# Nanobody mutations against an LprI-like domain

The target is the lysozyme inhibitor LprI-like N-terminal domain-containing protein from Dyella halodurans.

Target sequence: MQATAAPPTHDYANQYDNCLTNAGGINNGTVEACSSSVDAEVKREMNATYGRLHARLKAQSPGDADKLEDTQMAWLAYRNGQCSLATTYVGSPMHGYCPMMLNIQRLEDLREMAGQ

Starting nanobody, numbered sequentially along the chain: QVQLVESGGGSVQAGGSLRLSCVASGDTDSIYAMGWFRQAPGKEREGVAALLRSSRATYYADSVKGRFTVSLDNAKNTVYLQMNSLKPEDTALYYCAADTRPGPLIYEEGEMDYWGQGTQVTVSA

The two are predicted to dock like this:
Amino acid sequence: MQATAAPPTHDYANQYDNCLTNAGGINNGTVEACSSSVDAEVKREMNATYGRLHARLKAQSPGDADKLEDTQMAWLAYRNGQCSLATTYVGSPMHGYCPMMLNIQRLEDLREMAGQ
Amino acid sequence: QVQLVESGGGSVQAGGSLRLSCVASGDTDSIYAMGWFRQAPGKEREGVAALLRSSRATYYADSVKGRFTVSLDNAKNTVYLQMNSLKPEDTALYYCAADTRPGPLIYEEGEMDYWGQGTQVTVSA
Repeated sequence: MQATAAPPTHDYANQYDNCLTNAGGINNGTVEACSSSVDAEVKREMNATYGRLHARLKAQSPGDADKLEDTQMAWLAYRNGQCSLATTYVGSPMHGYCPMMLNIQRLEDLREMAGQ
Repeated sequence: QVQLVESGGGSVQAGGSLRLSCVASGDTDSIYAMGWFRQAPGKEREGVAALLRSSRATYYADSVKGRFTVSLDNAKNTVYLQMNSLKPEDTALYYCAADTRPGPLIYEEGEMDYWGQGTQVTVSA
């Protein structure tokens, strides 16, 4: 049995925290820069993981591929709505930080479904 | 490859309606998602609506939700954008876009493989 999870390339929460430490602490500028940097990597991994999972489901159980599509679209609506509210009611740094955090959580869910 | 041709743009008064069409040709069986983006003068291009071809799942920007409807006619390889209750801030160049790789973030501009030329929508006060 090949490994069911890819080797961890990043602990993204730790990567974000380390970025803040290396940049000198928490302020609007460091949150924006570190959020953007980590989120770019998370999005790349999310694209790869989702693509593999979707292709497998489409080949084995197309109804489940459609279900994955439905859940992903619902999650995207949730992420964007939640982060819009957070940007307004918590603060403007949430514009970058909130999507990064939700993307990390979704990536973990997708990896678990893909057996990674 | 995939080619996309938009049509249906024009001028309309606030409160009016328009229906945009986007015809896909070429390797249309490979299309995973189709969507609409827009770019107003002096602004970045933004996602408006998207639809997944298989599941028919849809996504809408908050600014157009309840007013715009995306739909797909698979037999014609055509995606539509019905735009109702138009406002002056909807004035923009509207682009059809398509993605041929299944991806989790179809609403984001960088995830689309193919783009149309754009069709102008102008909404007067």

All structures and binding effects here are computed predictions, not measurements.

## Design 1: S54→D and P102→R

With S54→D in the nanobody's CDR2 and P102→R in CDR3, the design is far inferior to the start by the score. Position 54 exchanges a hydrogen bond to target D66 for a salt bridge to target K58. Position 102 goes from packing against target H54 to hydrogen bonding with it. The new polar contacts do not pay off, and either mutation could be responsible.

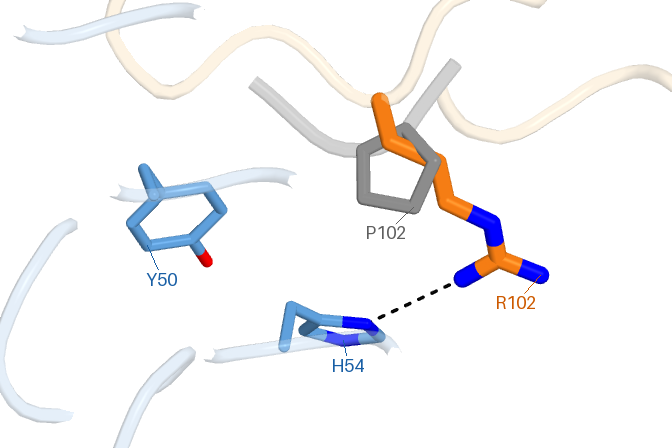
P102→R beside target Y50 and H54, with the old side chain gray, the new one orange and target residues blue. Only one of the repeated predictions is pictured each time, with dashes for its possible hydrogen bonds; the text counts only contacts that most of the models share.

## Design 2: Y32→R

Y32→R in CDR1 scores far below the running best, still the starting nanobody. The tyrosine hydrogen bonds to target Y50 and packs against H54 and E69. Arginine replaces these contacts with a salt bridge to E69, but brings its positive charge near target K58. Losing the ring and adding repulsion probably outweigh the new ion pair.

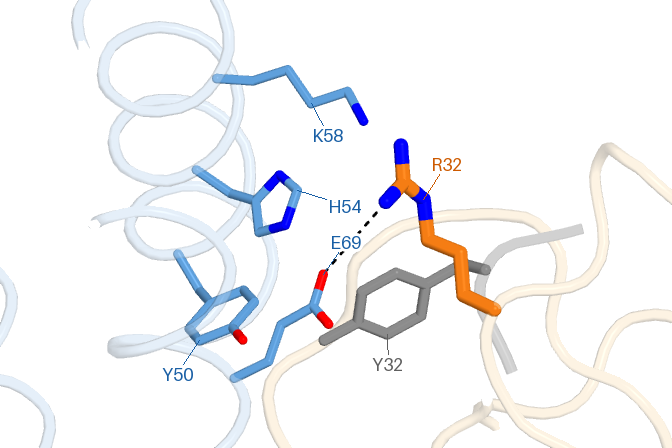
Y32→R with target Y50, H54, K58 and E69.

## Design 3: Y32→H

The score ranks Y32→H as inferior to the running best. Histidine still packs against target E69, but the bond to Y50 and the contact with H54 disappear. Taken with design 2, this suggests that the site needs both tyrosine's ring and the reach of its hydroxyl.

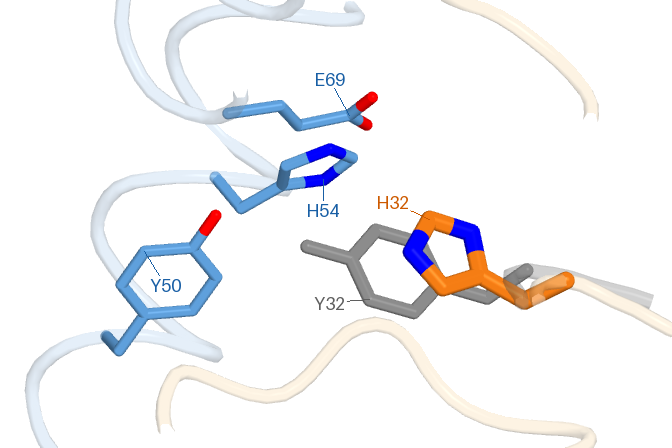
Y32→H with target Y50, H54 and E69.

## Design 4: P102→D and L105→R

Combining P102→D and L105→R in CDR3 gives a far inferior score. Originally, proline rests against target H54 and leucine against K43. With both nonpolar side chains replaced by charged ones, no reliable pose emerges, so there are no new contacts to interpret.

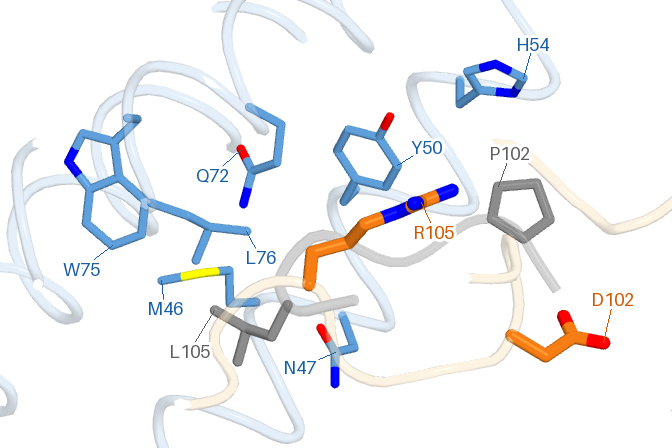
L105→R and P102→D amid target residues including M46, Y50, H54 and L76.

## Design 5: P104→R and L105→D

The CDR3 pair P104→R and L105→D is inferior by a wide margin. P104 nestles among target M46, N47, Y50 and Q72, and its backbone hydrogen bonds to Q72. Arginine retains only N47. Aspartate at 105 leaves target K43 for L76, a salt bridge to R79 and a hydrogen bond to N80. The pose shifts, and binder Y32 loses its bond to target Y50. The new pairings apparently cannot replace the original fit.

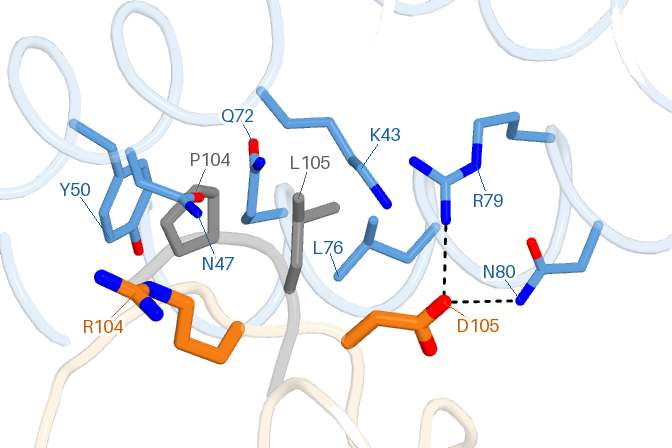
P104→R and L105→D with target K43, N47, Y50, Q72, L76, R79 and N80.

## Design 6: G103→S

G103→S in CDR3 is superior by the score and becomes the running best. Like glycine, serine only grazes target N47 and Y50. The gains come nearby, where binder P102 now packs against target Y50 and binder L105 against target W75. Serine allows fewer backbone conformations than glycine, so it may settle the loop in a shape that suits its neighbors.

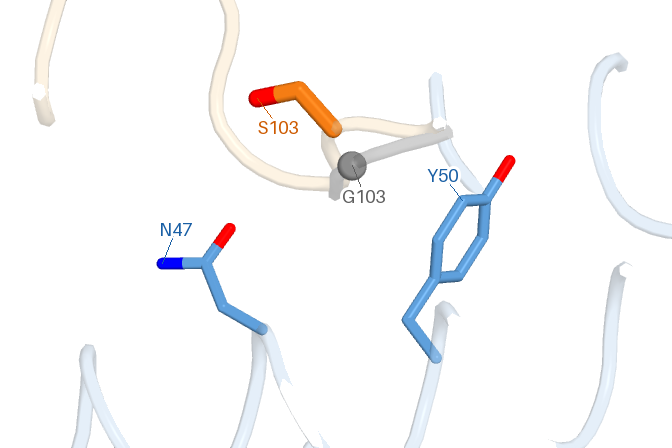
G103→S near target N47 and Y50.

## Design 7: R53→A and D99→I

R53→A in CDR2 and D99→I in CDR3 together yield a superior score, and both carry forward with S103. Neither position holds a lasting target contact before or after. Binder S55 gains a hydrogen bond to target D70 while losing its bonds to E69 and its packing on D66. These contacts do not explain the improvement, and neither mutation can be credited alone.

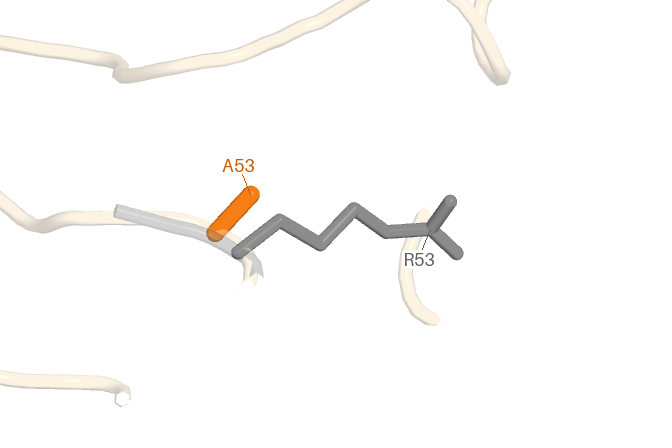
R53→A, with no target residue near enough to draw.

## Design 8: L52→I and S103→I

Adding L52→I in CDR2 and S103→I in CDR3 makes the design inferior to the running best. Position 52 still packs against target E69 and M73, and 103 still only skims N47 and Y50. Binder S54 loses its bond to target D66, while S55 switches its bond from D70 to E69. Isoleucine branches close to the backbone and may strain either loop, but the cause is uncertain.

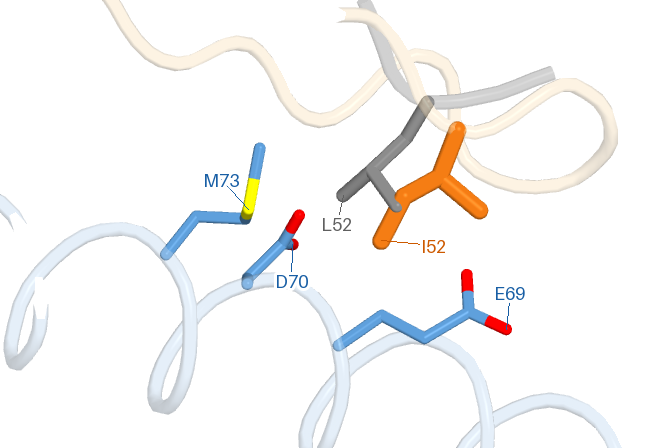
L52→I with target E69, D70 and M73.

## Design 9: R101→N and L105→V

By the score, R101→N with L105→V in CDR3 is far inferior. Position 101 loses a faint contact with target N47. In the running best, L105 packs against target K43 and M46, whereas valine merely brushes M46, N47, L76 and R79. The shorter side chain probably underfills this site, although the mutation at 101 may contribute.

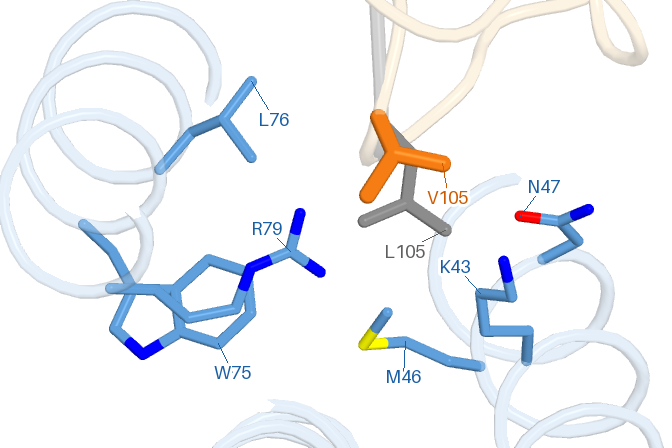
L105→V with target K43, M46, N47, W75, L76 and R79.

## Design 10: R101→N and S103→R

Pairing R101→N with S103→R also produces an inferior score. Position 101 again loses touch with target N47, which R103 now packs against, and binder L105 picks up target W75. More contact is not enough here. Both designs containing N101 fall behind, but neither isolates it.

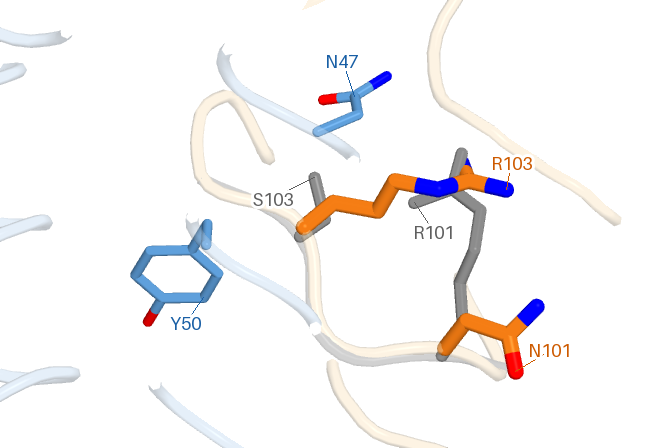
S103→R and R101→N near target N47 and Y50.

## Design 11: L52→I and P102→R

The design carrying L52→I and P102→R is far inferior to the running best. I52 preserves the packing against target E69 and M73. R102 keeps proline's contacts with target Y50 and H54, adding a hydrogen bond to H54 and a salt bridge to E69. However, binder Y32 gives up target Y50 and H54 and bonds to E69, while binder S54 loses target D66. The long arginine may be displacing a useful tyrosine.

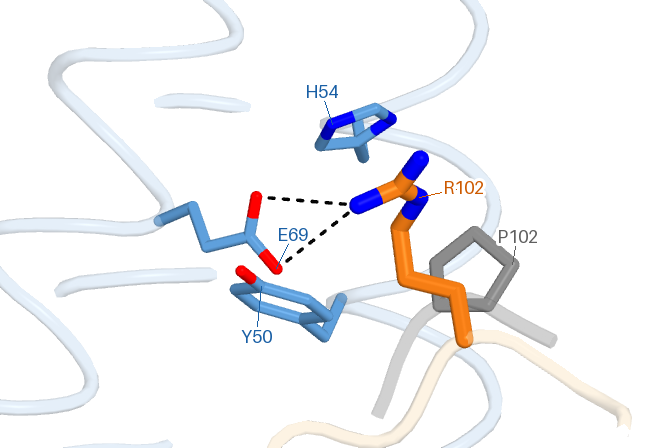
P102→R with target Y50, H54 and E69.

## Design 12: P102→F and L105→V

P102→F together with L105→V leaves the score far inferior. No dependable pose is predicted to replace the one where P102 meets target Y50 and H54 and L105 meets K43 and M46. Both new residues are hydrophobic, which suggests that size and backbone shape also matter in this loop.

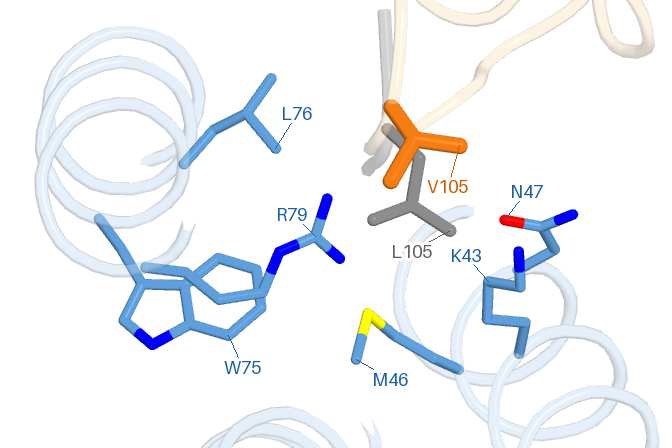
L105→V with target K43, M46, N47, W75, L76 and R79.

## Design 13: L105→R

On its own, L105→R is far inferior by the score. Leucine's packing against target K43 and M46 gives way to a complex with no trustworthy pose. Arginine would put a positive charge on a partly hydrophobic patch flanked by target K43 and R79, a likely mismatch. This mutation could also suffice to explain design 4.

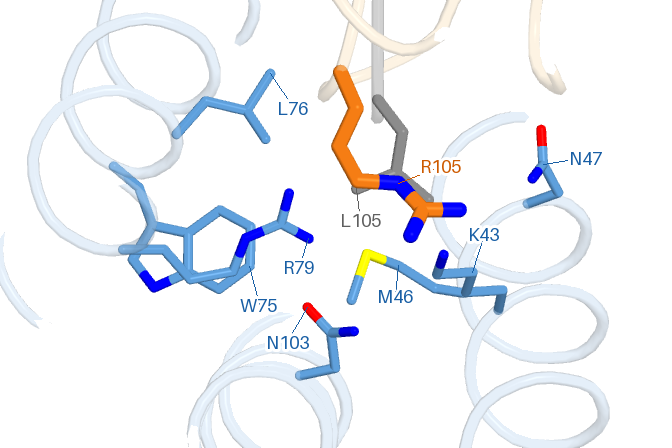
L105→R laid onto the earlier design's pose, near target residues including K43, M46, L76 and R79.

## Design 14: L105→F and I106→P

With L105→F and I106→P in CDR3, the design is superior by the score and becomes the running best. Phenylalanine keeps target K43 and M46 and extends to L76 and N103. Proline maintains isoleucine's packing against target M73. Binder S55 trades target D70 for its original D66 and E69 contacts, while binder Y59 loses target M73 and A77. The larger ring plausibly fills the patch and proline may stiffen the loop, but their contributions cannot be separated.

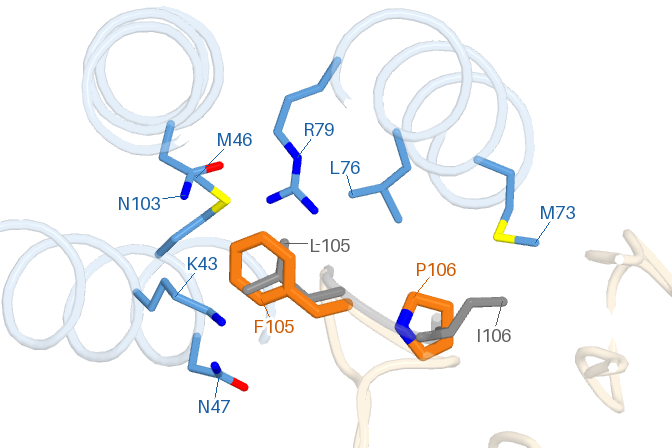
L105→F and I106→P with target K43, M46, N47, M73, L76, R79 and N103.

## Design 15: S54→N and P102→R

Against the new running best, S54→N with P102→R scores as inferior. Asparagine drops serine's hydrogen bond to target D66 and finds no stable partner. R102 again keeps target Y50 and H54, hydrogen bonds to H54 and forms a salt bridge with E69. As in design 11, binder Y32 loses target Y50 and H54, supporting the idea that arginine crowds it.

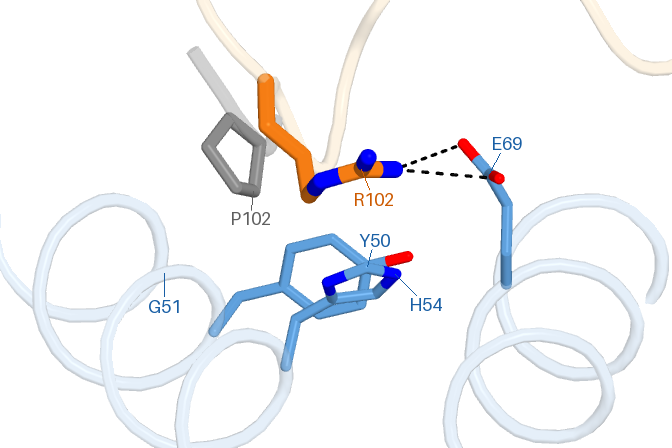
P102→R with target Y50, G51, H54 and E69.

## Design 16: S103→P and Y107→H

S103→P and Y107→H in CDR3 give an inferior score. Y107 packs against target M73 and L76 and hydrogen bonds to N80, while the shorter histidine keeps only L76. P103 makes just a glancing contact with target Y50. Binder P102 and F105 gain packing, but Y32 loses target Y50 and E69, and P104 stops packing against target Q72. Lost reach at 107 or a reshaped loop could each be the cause.

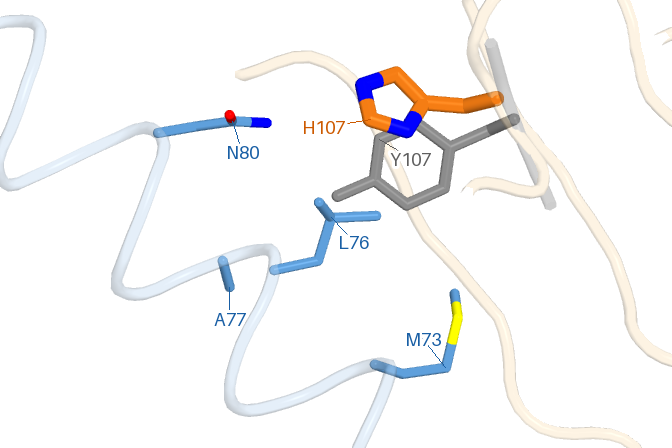
Y107→H with target M73, L76, A77 and N80.

## Design 17: S55→A and P104→L

The score puts S55→A in CDR2 with P104→L in CDR3 far below the running best. Alanine lacks serine's hydroxyl and loses all lasting contact with target D66 and E69. L104 still packs against target M46, Y50 and Q72, but its backbone bond moves from Q72 to N47. Binder R56 gains salt bridges to target D66 and D70, while Y32 and S54 lose contacts. Disturbing two anchoring positions probably costs more than those bridges return.

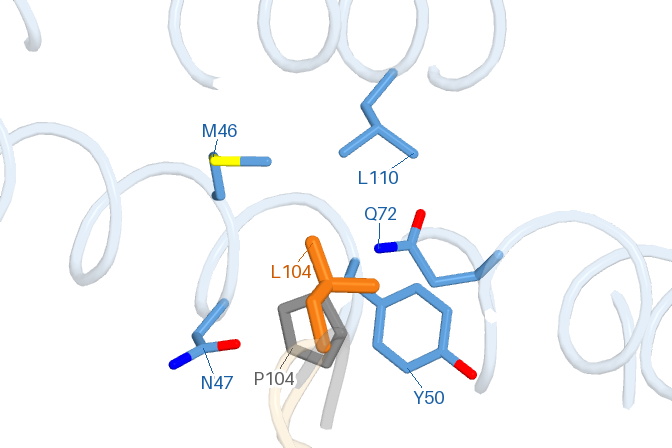
P104→L with target M46, N47, Y50, Q72 and L110.

## What this target wants from a binder

The overall best is design 14, which carries R53→A, D99→I, G103→S, L105→F and I106→P. It is far superior to the start by the score, and its interface is predicted with confidence.

Final sequence: QVQLVESGGGSVQAGGSLRLSCVASGDTDSIYAMGWFRQAPGKEREGVAALLASSRATYYADSVKGRFTVSLDNAKNTVYLQMNSLKPEDTALYYCAAITRPSPFPYEEGEMDYWGQGTQVTVSA

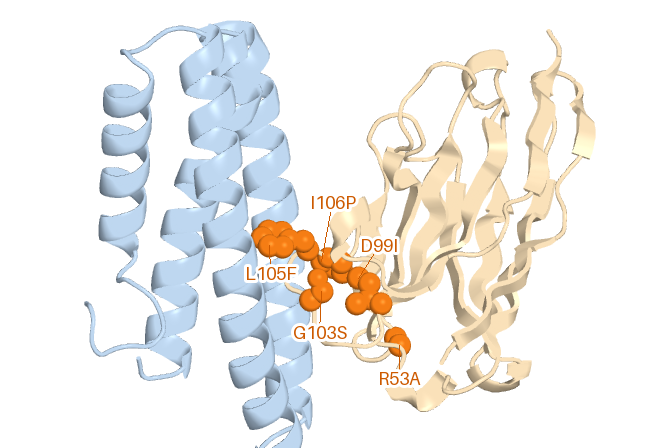
The final complex, with the target pale blue, the binder pale orange and side chains that differ from the start as orange spheres.

The predictions favor a compact, largely nonpolar CDR3 tip against the target's helices. Binder P102 sits on target Y50 and H54, and P104 fits among M46, N47, Y50 and Q72, with a small serine between the two prolines. Position 105 suits a large hydrophobic side chain, with phenylalanine spanning target K43, M46, L76 and N103. Binder P106, L52 and A57 cover target M73.

Around this core, the favored design keeps tyrosine at 32 to reach target Y50 and at 107 to reach N80. Small hydroxyl side chains at binder 54 and 55 bond to target D66 and E69. Binder E108 pairs with target K43 and R79, while binder R101 and E111 hydrogen bond to target N47. These last three contacts are modelled, but no design tests them in isolation.

The predictions argue most directly against arginine or histidine at 32 and arginine at 105. Designs that replace either P102 or P104, or shrink 105 to valine, also fare worse, though always alongside another mutation. New salt bridges repeatedly fail to compensate when existing packing and hydrogen bonds are lost.